Reading the interface between a minibinder and a glycosyltransferase

The target is a glycosyltransferase, an enzyme that transfers sugars, and the sequence here may be just one domain of it.

Target sequence: MTPRFMAAMLSVIIPTNDDPAGLVRTLAALVPVAMDGFVKEVILADPAAQASTLEIAEETGARIVEGPLKAACAVARHPWILVLGSGRVLPAGWEEEAARHIANHGSKAATWGKSGLFRRPKAEDGLLLRADQDAVDALRRRPRRLG

The binding site is a largely hydrophobic surface of helices and neighboring strand and loop residues, with a few charged side chains. A 67-residue minibinder is modelled against it.

Starting binder: MRRAKKLILALFRGIFSGGASALAKKAIREYESLSDEEIEELEEEFSEADLSIFDRAIQALEDYLED

Predicted structure:
């Protein structure tokens, strides 16, 4: 295992929904980057306190916060946060994109969300931000677009 | 949660808690020993793309154990 991404250490925060199969999909997609050391922890933000979410957290080792996204972000232990919606799988190569962004673009947030006439990026689309930043505020300030 | 989801969760037990080699070996062994019936259950609940993601997760665990 080459530790080329160790300086870009991520906490992944996943706001849950009522689709446990989707959550399993997202977690499975994160396994390679967790084994690589790029993702250091996963935190599920589960304000509804769903039994299925608790079961998934207990089985996989993901941390759980029974609260909104902001509460989960507040307990992240690493300098960068990736917010990723339950069911979301980022495009191939996303981890190299994220690492390059972290290296080259200061504290600017980044998103894999699309903008259009009737669409704005959402945190759940994939939002990369520093742990000391607020997700709502970062989205308002037009994060750099990735993907 | 459906039985197929419970089976796949058991395979990845503890991975995000800072996993040890023993957990990775156990996950690989359990995944590779899935019965035809268990595989059919996964195929009913998960798409081919999802199953490819699970295969890649197992491959990453195998690579982790090699060096």
């Amino acid at each position: 295992m080459t530790p080329r991404f160790m300086a870009a250490m991520l906490s992944v925060i996943i706001p849950t929904n009522d689709d446990p199969a989707g959550l399993v999909r997202t977690l499975a997609a994160l396994v390679p980057v967790a084994m690589d050391g790029f993702v250091k922890e996963v935190i599920l933000a589960d304000p509804a306190a769903q039994a299925s979410t608790l079961e998934i957290a207990e089985e996989t080792g993901a941390r759980i916060v029974e609260g909104p996204l902001k509460a989960a972000c507040a307990v992240a232990r690493h300098p960068w946060i990736l917010v990723l919606g339950s069911g979301r799988v980022l495009p191939a190569g996303w981890e190299e994109e994220a690492a390059r962004h972290i290296a080259n673009h200061g504290s600017k947030a980044a998103t894999w969300g699309k903008s259009g006439l009737f669409r704005r990026p959402k945190a759940e689309d994939g939002l990369l931000l520093r742990a000391d930043q607020d997700a709502v505020d970062a989205l308002r300030r037009r994060p750099r677009r990735l993907g | 949660m459906r039985r197929a989801k419970k089976l796949i969760l058991a395979l990845f037990r503890g991975i995000f808690s800072g996993g040890a080699s023993a957990l990775a070996k156990k996950a690989i062994r359990e995944y590779e020993s899935l019965s035809d019936e268990e595989i059919e259950e996964l195929e009913e609940e998960f798409s081919e793309a999802d199953l490819s993601i699970f295969d890649r997760a197992i491959q990453a665990l195998e690579d982790y154990l090699e060096d």

The binder's first helix lies against target V24, V31, I56 and E59. The loop after it runs along target E59, T60 and G61, and the fourth helix covers the target from R25 to M35. Every structure and every effect on binding described here comes from calculation, and none from experiment. Edits always name binder residues, and each is made on, and compared with, the best design so far.

Trial 1. Binder A10, in the first helix, only grazes target E59. What does A10→R do?

Result: Computed binding goes up, and the edit is kept. R10 also makes only glancing contact with E59. A positive charge near this acidic side chain may help, but no salt bridge appears, so the contacts leave the gain unexplained.

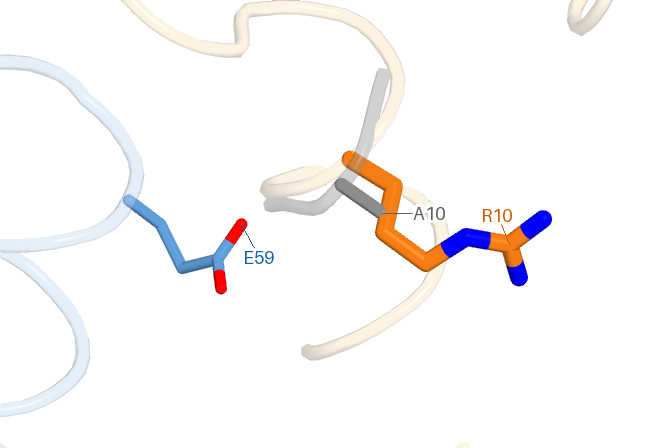
A10→R beside target E59, with the old side chain in gray, the new one in orange and the target in blue. Dashes in these pictures mark polar contacts in a single prediction; some don't hold up in repeat predictions, and the text doesn't count them.

Trial 2. Binder F46, in a loop, rests against target A21. How does F46→Y fare?

Result: The calculation favors it, and Y46 is carried forward. The tyrosine reaches target V24 as well as A21, while binder E45 gains contact with A21 and binder F12 with target A28. Although a few other contacts are lost, the ring with its added hydroxyl seems to sit better on this small nonpolar patch.

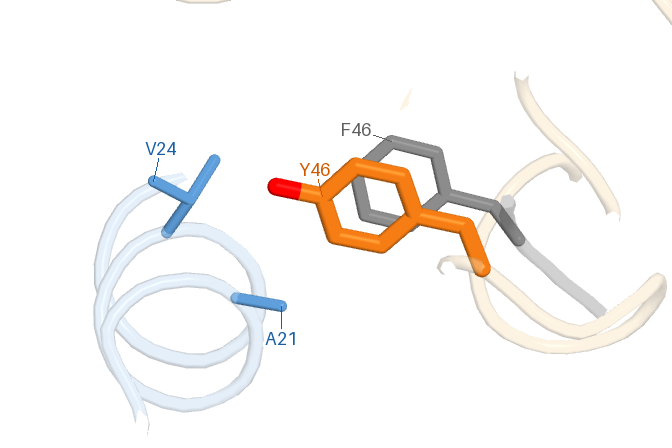
F46→Y with target A21 and V24.

Trial 3. In the fourth helix, binder L61 lies against target V31 and M35. What follows from L61→M?

Result: Predicted binding is weaker, so leucine stays. Methionine meets the same target residues. Its more flexible, unbranched chain may fill the space less snugly, though the contacts alone do not show why it loses.

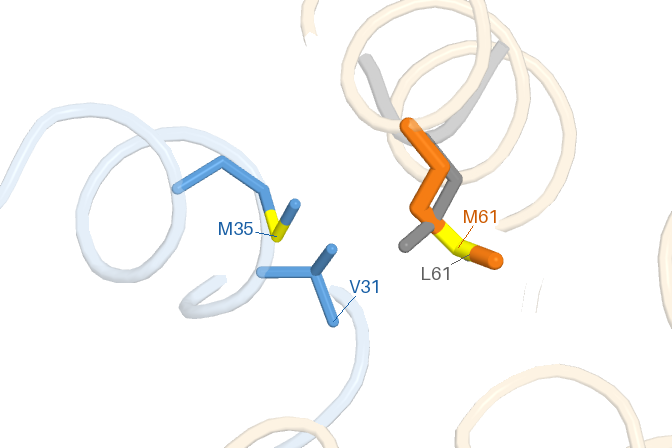
L61→M with target V31 and M35.

Trial 4. Binder loop residue F16 nestles among target L27, L30, A34, V42 and T60, and its backbone hydrogen-bonds to that of T60. What is the effect of F16→Y?

Result: Computed binding goes down, and the edit is dropped. Y16 merely brushes target A34, and the backbone hydrogen bonds from binder G14 and I15 to target E59 and T60 disappear. The hydrophobic pocket probably accommodates a hydroxyl poorly, displacing the ring and the loop with it.

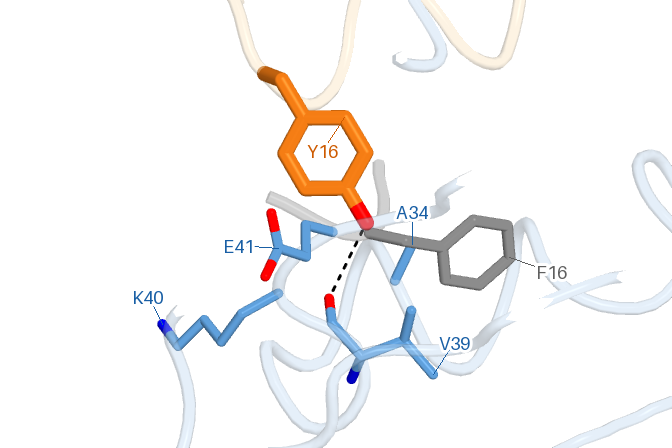
F16→Y, with the old binder laid onto the new pose, near target A34, V39, K40 and E41.

Trial 5. Binder R13, in the same loop, forms a salt bridge with target E59. What happens with R13→L?

Result: Predicted binding is far weaker, and arginine remains. Leucine only skims target E58, E59 and T60, and the backbone bonds of binder G14 and I15 are lost. A shorter, uncharged side chain cannot pair with glutamate and likely suits this acidic stretch badly.

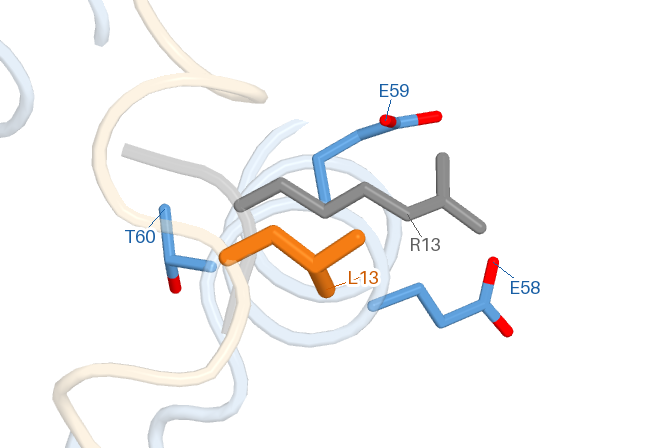
R13→L with target E58, E59 and T60.

Trial 6. Binder R2, near the start of the chain, has no lasting contact with the target. How does R2→I compare?

Result: It is disfavored by the calculation and set aside. I2 finds no target partner either, yet binder L9 shifts its contacts and the same loop backbone bonds go missing. Removing positive charge could matter near an acidic surface, but no direct contact accounts for the result.

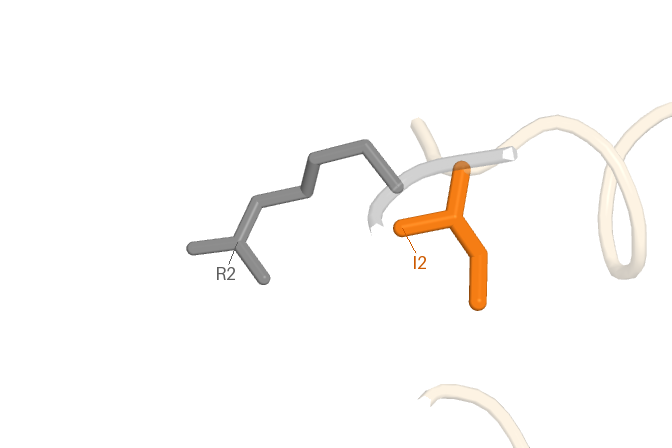
R2→I, with no target residue close enough to draw.

Trial 7. Binder F12, in the first helix, presses on target A28 and V31. What comes of F12→Y?

Result: Computed binding drops sharply, so phenylalanine stays. Y12 hydrogen-bonds to the backbone of target L27 and touches L27, V31 and T60, but target E59 loses both its salt bridge with binder R13 and its backbone bond with binder G14. Satisfying the hydroxyl appears to cost more nearby than the new bond returns.

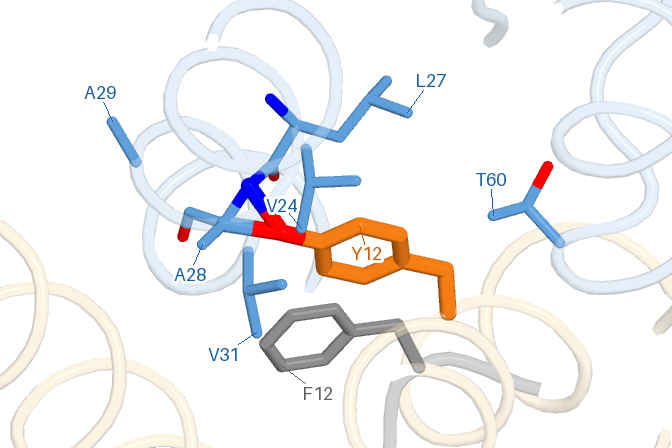
F12→Y among target V24, L27, A28, A29, V31 and T60.

Trial 8. Binder A20, a loop residue, lightly touches target M35. What does A20→S do to the design?

Result: Predicted binding weakens, and alanine is retained. Serine holds no stable target contact, and the backbone bonds of binder G14 and I15 again vanish. A polar hydroxyl may be a poorer neighbor for methionine, though so faint a contact is thin evidence.

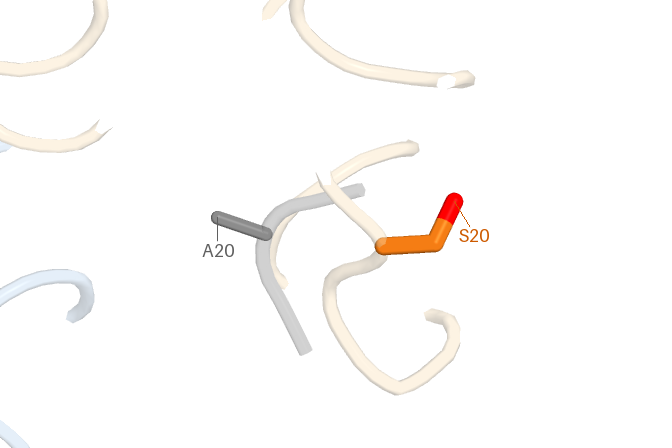
A20→S, with the old binder laid onto the new pose and no target residue near enough to draw.

Trial 9. Binder F12 still lies against target A28 and V31. How does F12→L turn out?

Result: Computed binding is about the same, and the best design so far keeps F12. Leucine contacts target L27, A28 and T60, while binder R13 trades its salt bridge for a hydrogen bond to the backbone of target E59. An aromatic ring therefore seems optional. The salt bridge and the binder G14 bond to E59 are lost here just as with Y12, so those losses alone cannot explain tyrosine's penalty. Its extra length and polar tip are likelier causes.

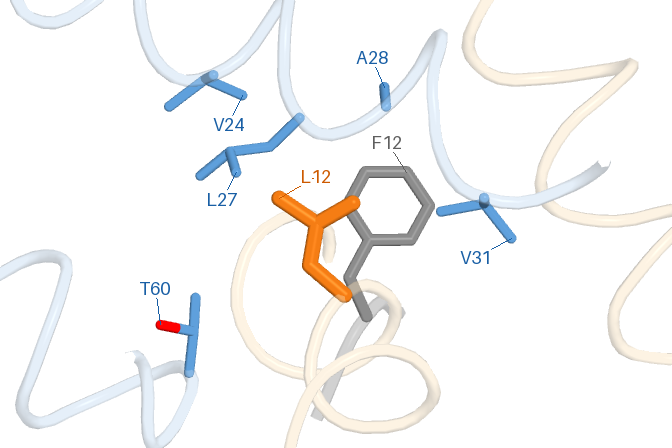
F12→L among target V24, L27, A28, V31 and T60.

Trial 10. Binder loop residue I15 leans on target M35 and shares a backbone hydrogen bond with target T60. What is the outcome of I15→V?

Result: Predicted binding is stronger, and V15 joins the design. Valine preserves those interactions and also reaches target V31, while binder A20 settles against M35. Trimming a carbon while keeping the branched shape plausibly lets the loop sit closer.

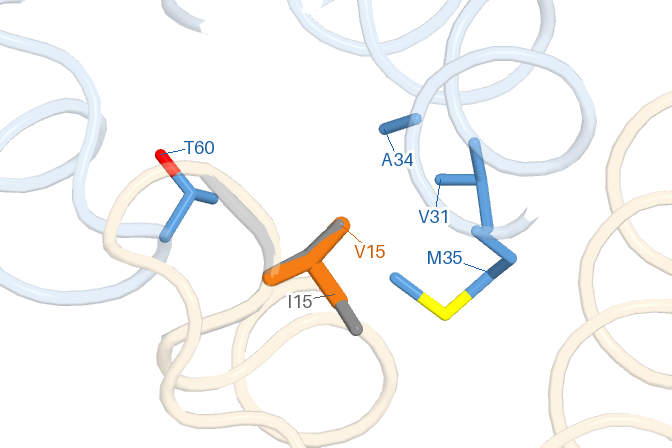
I15→V with target V31, A34, M35 and T60.

Trial 11. Binder A60, in the fourth helix, sits against target P32. What follows from A60→L?

Result: The calculation disfavors it, so alanine stays. Leucine touches target M35 in addition to P32, but binder G14 loses its backbone bonds to target E59 and T60. The added bulk may push the binder out of its earlier fit.

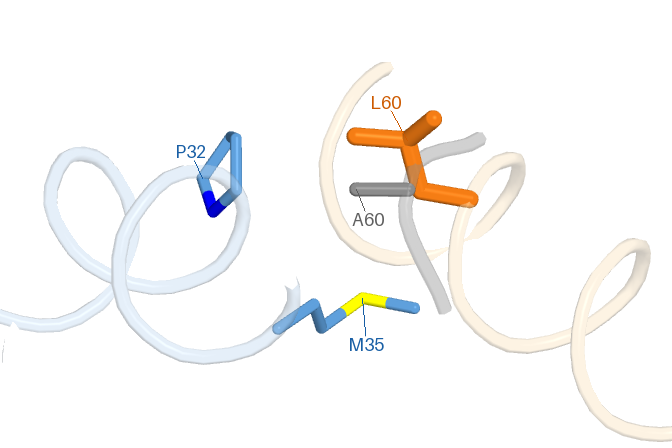
A60→L with target P32 and M35.

Trial 12. Binder K5, in the first helix, makes no persistent target contact. How does K5→V fare?

Result: Computed binding goes down, and the edit is discarded. Valine just grazes target V24, and binder G14 and V15 lose backbone bonds to target E59 and T60. Valine's low preference for helices, or the lost positive charge, could be responsible; the contacts do not settle it.

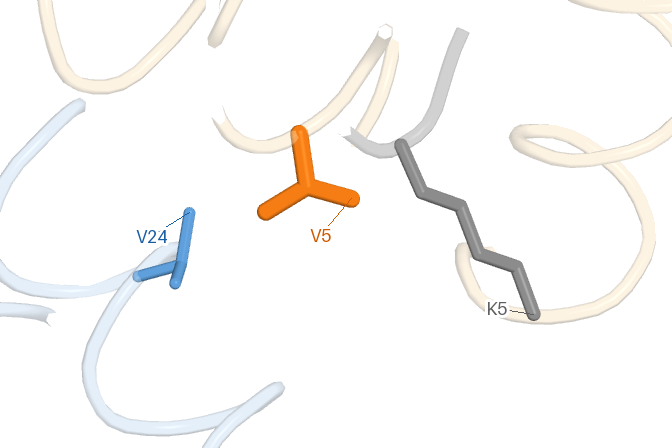
K5→V near target V24.

Trial 13. With V15 beside it, binder F16 now contacts target L27, L30, V31, A34, V42, T60 and G61, and keeps its backbone bond to T60. What does F16→Y do in this setting?

Result: Predicted binding is much weaker, and F16 is retained. This time tyrosine hydrogen-bonds to the backbone of target L27, but its packing shrinks to L27 and V42, and binder G14 loses its backbone bonds. Both trials of this edit suggest that the pocket prefers a plain nonpolar ring, even when the hydroxyl finds a partner.

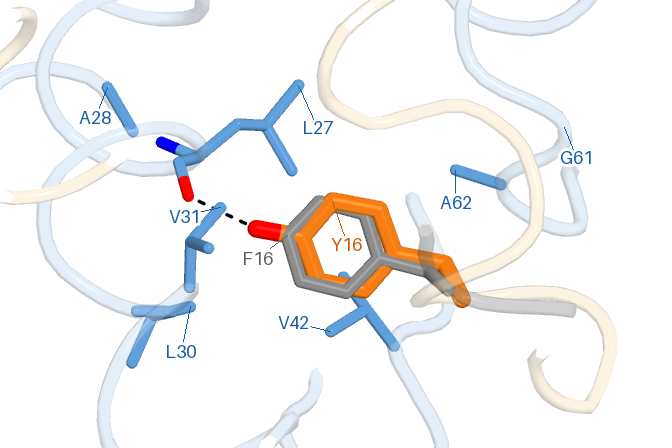
F16→Y among target L27, A28, L30, V31, V42, G61 and A62.

Trial 14. Binder Q59, in the fourth helix, has no regular partner on the target. What happens with Q59→K?

Result: Computed binding is essentially unchanged, and the edit is not adopted. Lysine likewise stays clear of the target, and the other contacts hold. Extra positive charge apparently does not help just anywhere.

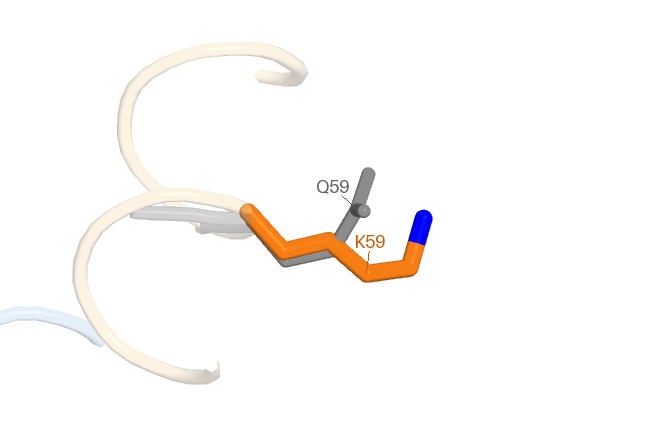
Q59→K, with no target residue within drawing range.

Trial 15. The backbone of binder loop residue G14 hydrogen-bonds to the backbones of target E59 and T60. What is the effect of G14→Q?

Result: The edit is disfavored by the calculation, and glycine stays. Q14 makes no lasting target contact, binder V15 loses its bond to T60, and binder F16 slips away from target L30. Glycine allows backbone angles that other residues resist, which this loop probably needs.

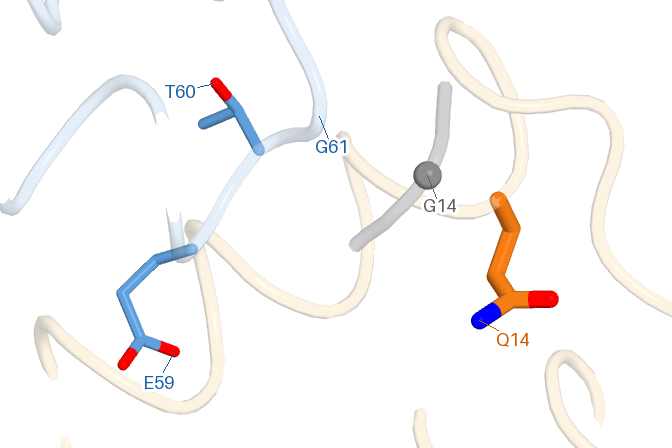
G14→Q with target E59, T60 and G61.

Trial 16. Binder D50, in the fourth helix, lies against target R25 and forms a salt bridge with it. How does D50→N compare?

Result: Predicted binding is weaker, so aspartate remains. Asparagine still touches R25 and hydrogen-bonds to it, and no other contact changes. Since the side chains are so alike in shape, the lost charge pairing is the likely cause.

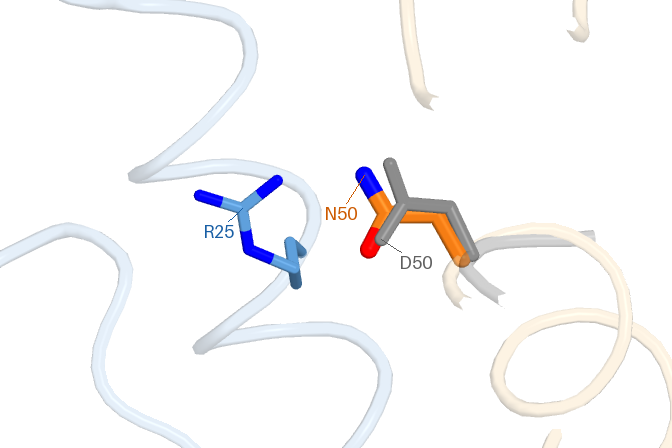
D50→N with target R25.

The best design overall carries A10→R + F46→Y + I15→V. Its predicted binding is far stronger than that of the starting binder, and its interface is modelled with confidence.

Final binder: MRRAKKLILRLFRGVFSGGASALAKKAIREYESLSDEEIEELEEEYSEADLSIFDRAIQALEDYLED

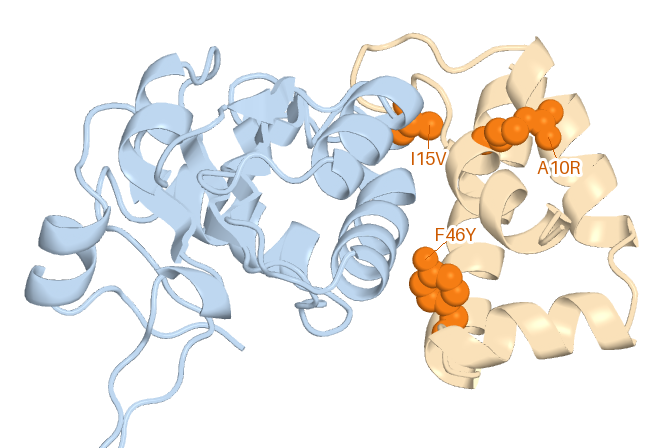
The whole final complex, with the target in pale blue, the binder in pale orange and the side chains that differ from the start as orange spheres.

Against this target, the predictions favor a binder loop that pairs its backbone with target E59 and T60 while filling the adjacent hydrophobic pocket. In that loop they prefer arginine at 13 for target E59, glycine at 14, a compact valine at 15 for target V31 and M35, and phenylalanine at 16 for the pocket lined by target L27, L30, A34 and V42. Binder position 12 does about equally well with phenylalanine or leucine. Elsewhere on the binder they favor tyrosine at 46 over target A21 and V24, a negative charge at 50 facing target R25, alanine at 20 and 60, leucine at 61 and, for less clear reasons, arginine at 10. Binder L9, I53, F54, A57 and Y64 supply further packing, though no trial tests them.

The predictions argue against adding hydroxyls at binder positions 12, 16 or 20, adding bulk at 14 or 60, and removing the charges at 13 or 50. They also disfavor the branched hydrophobic replacements tried at binder R2 and K5, even though neither original residue holds on to the target directly.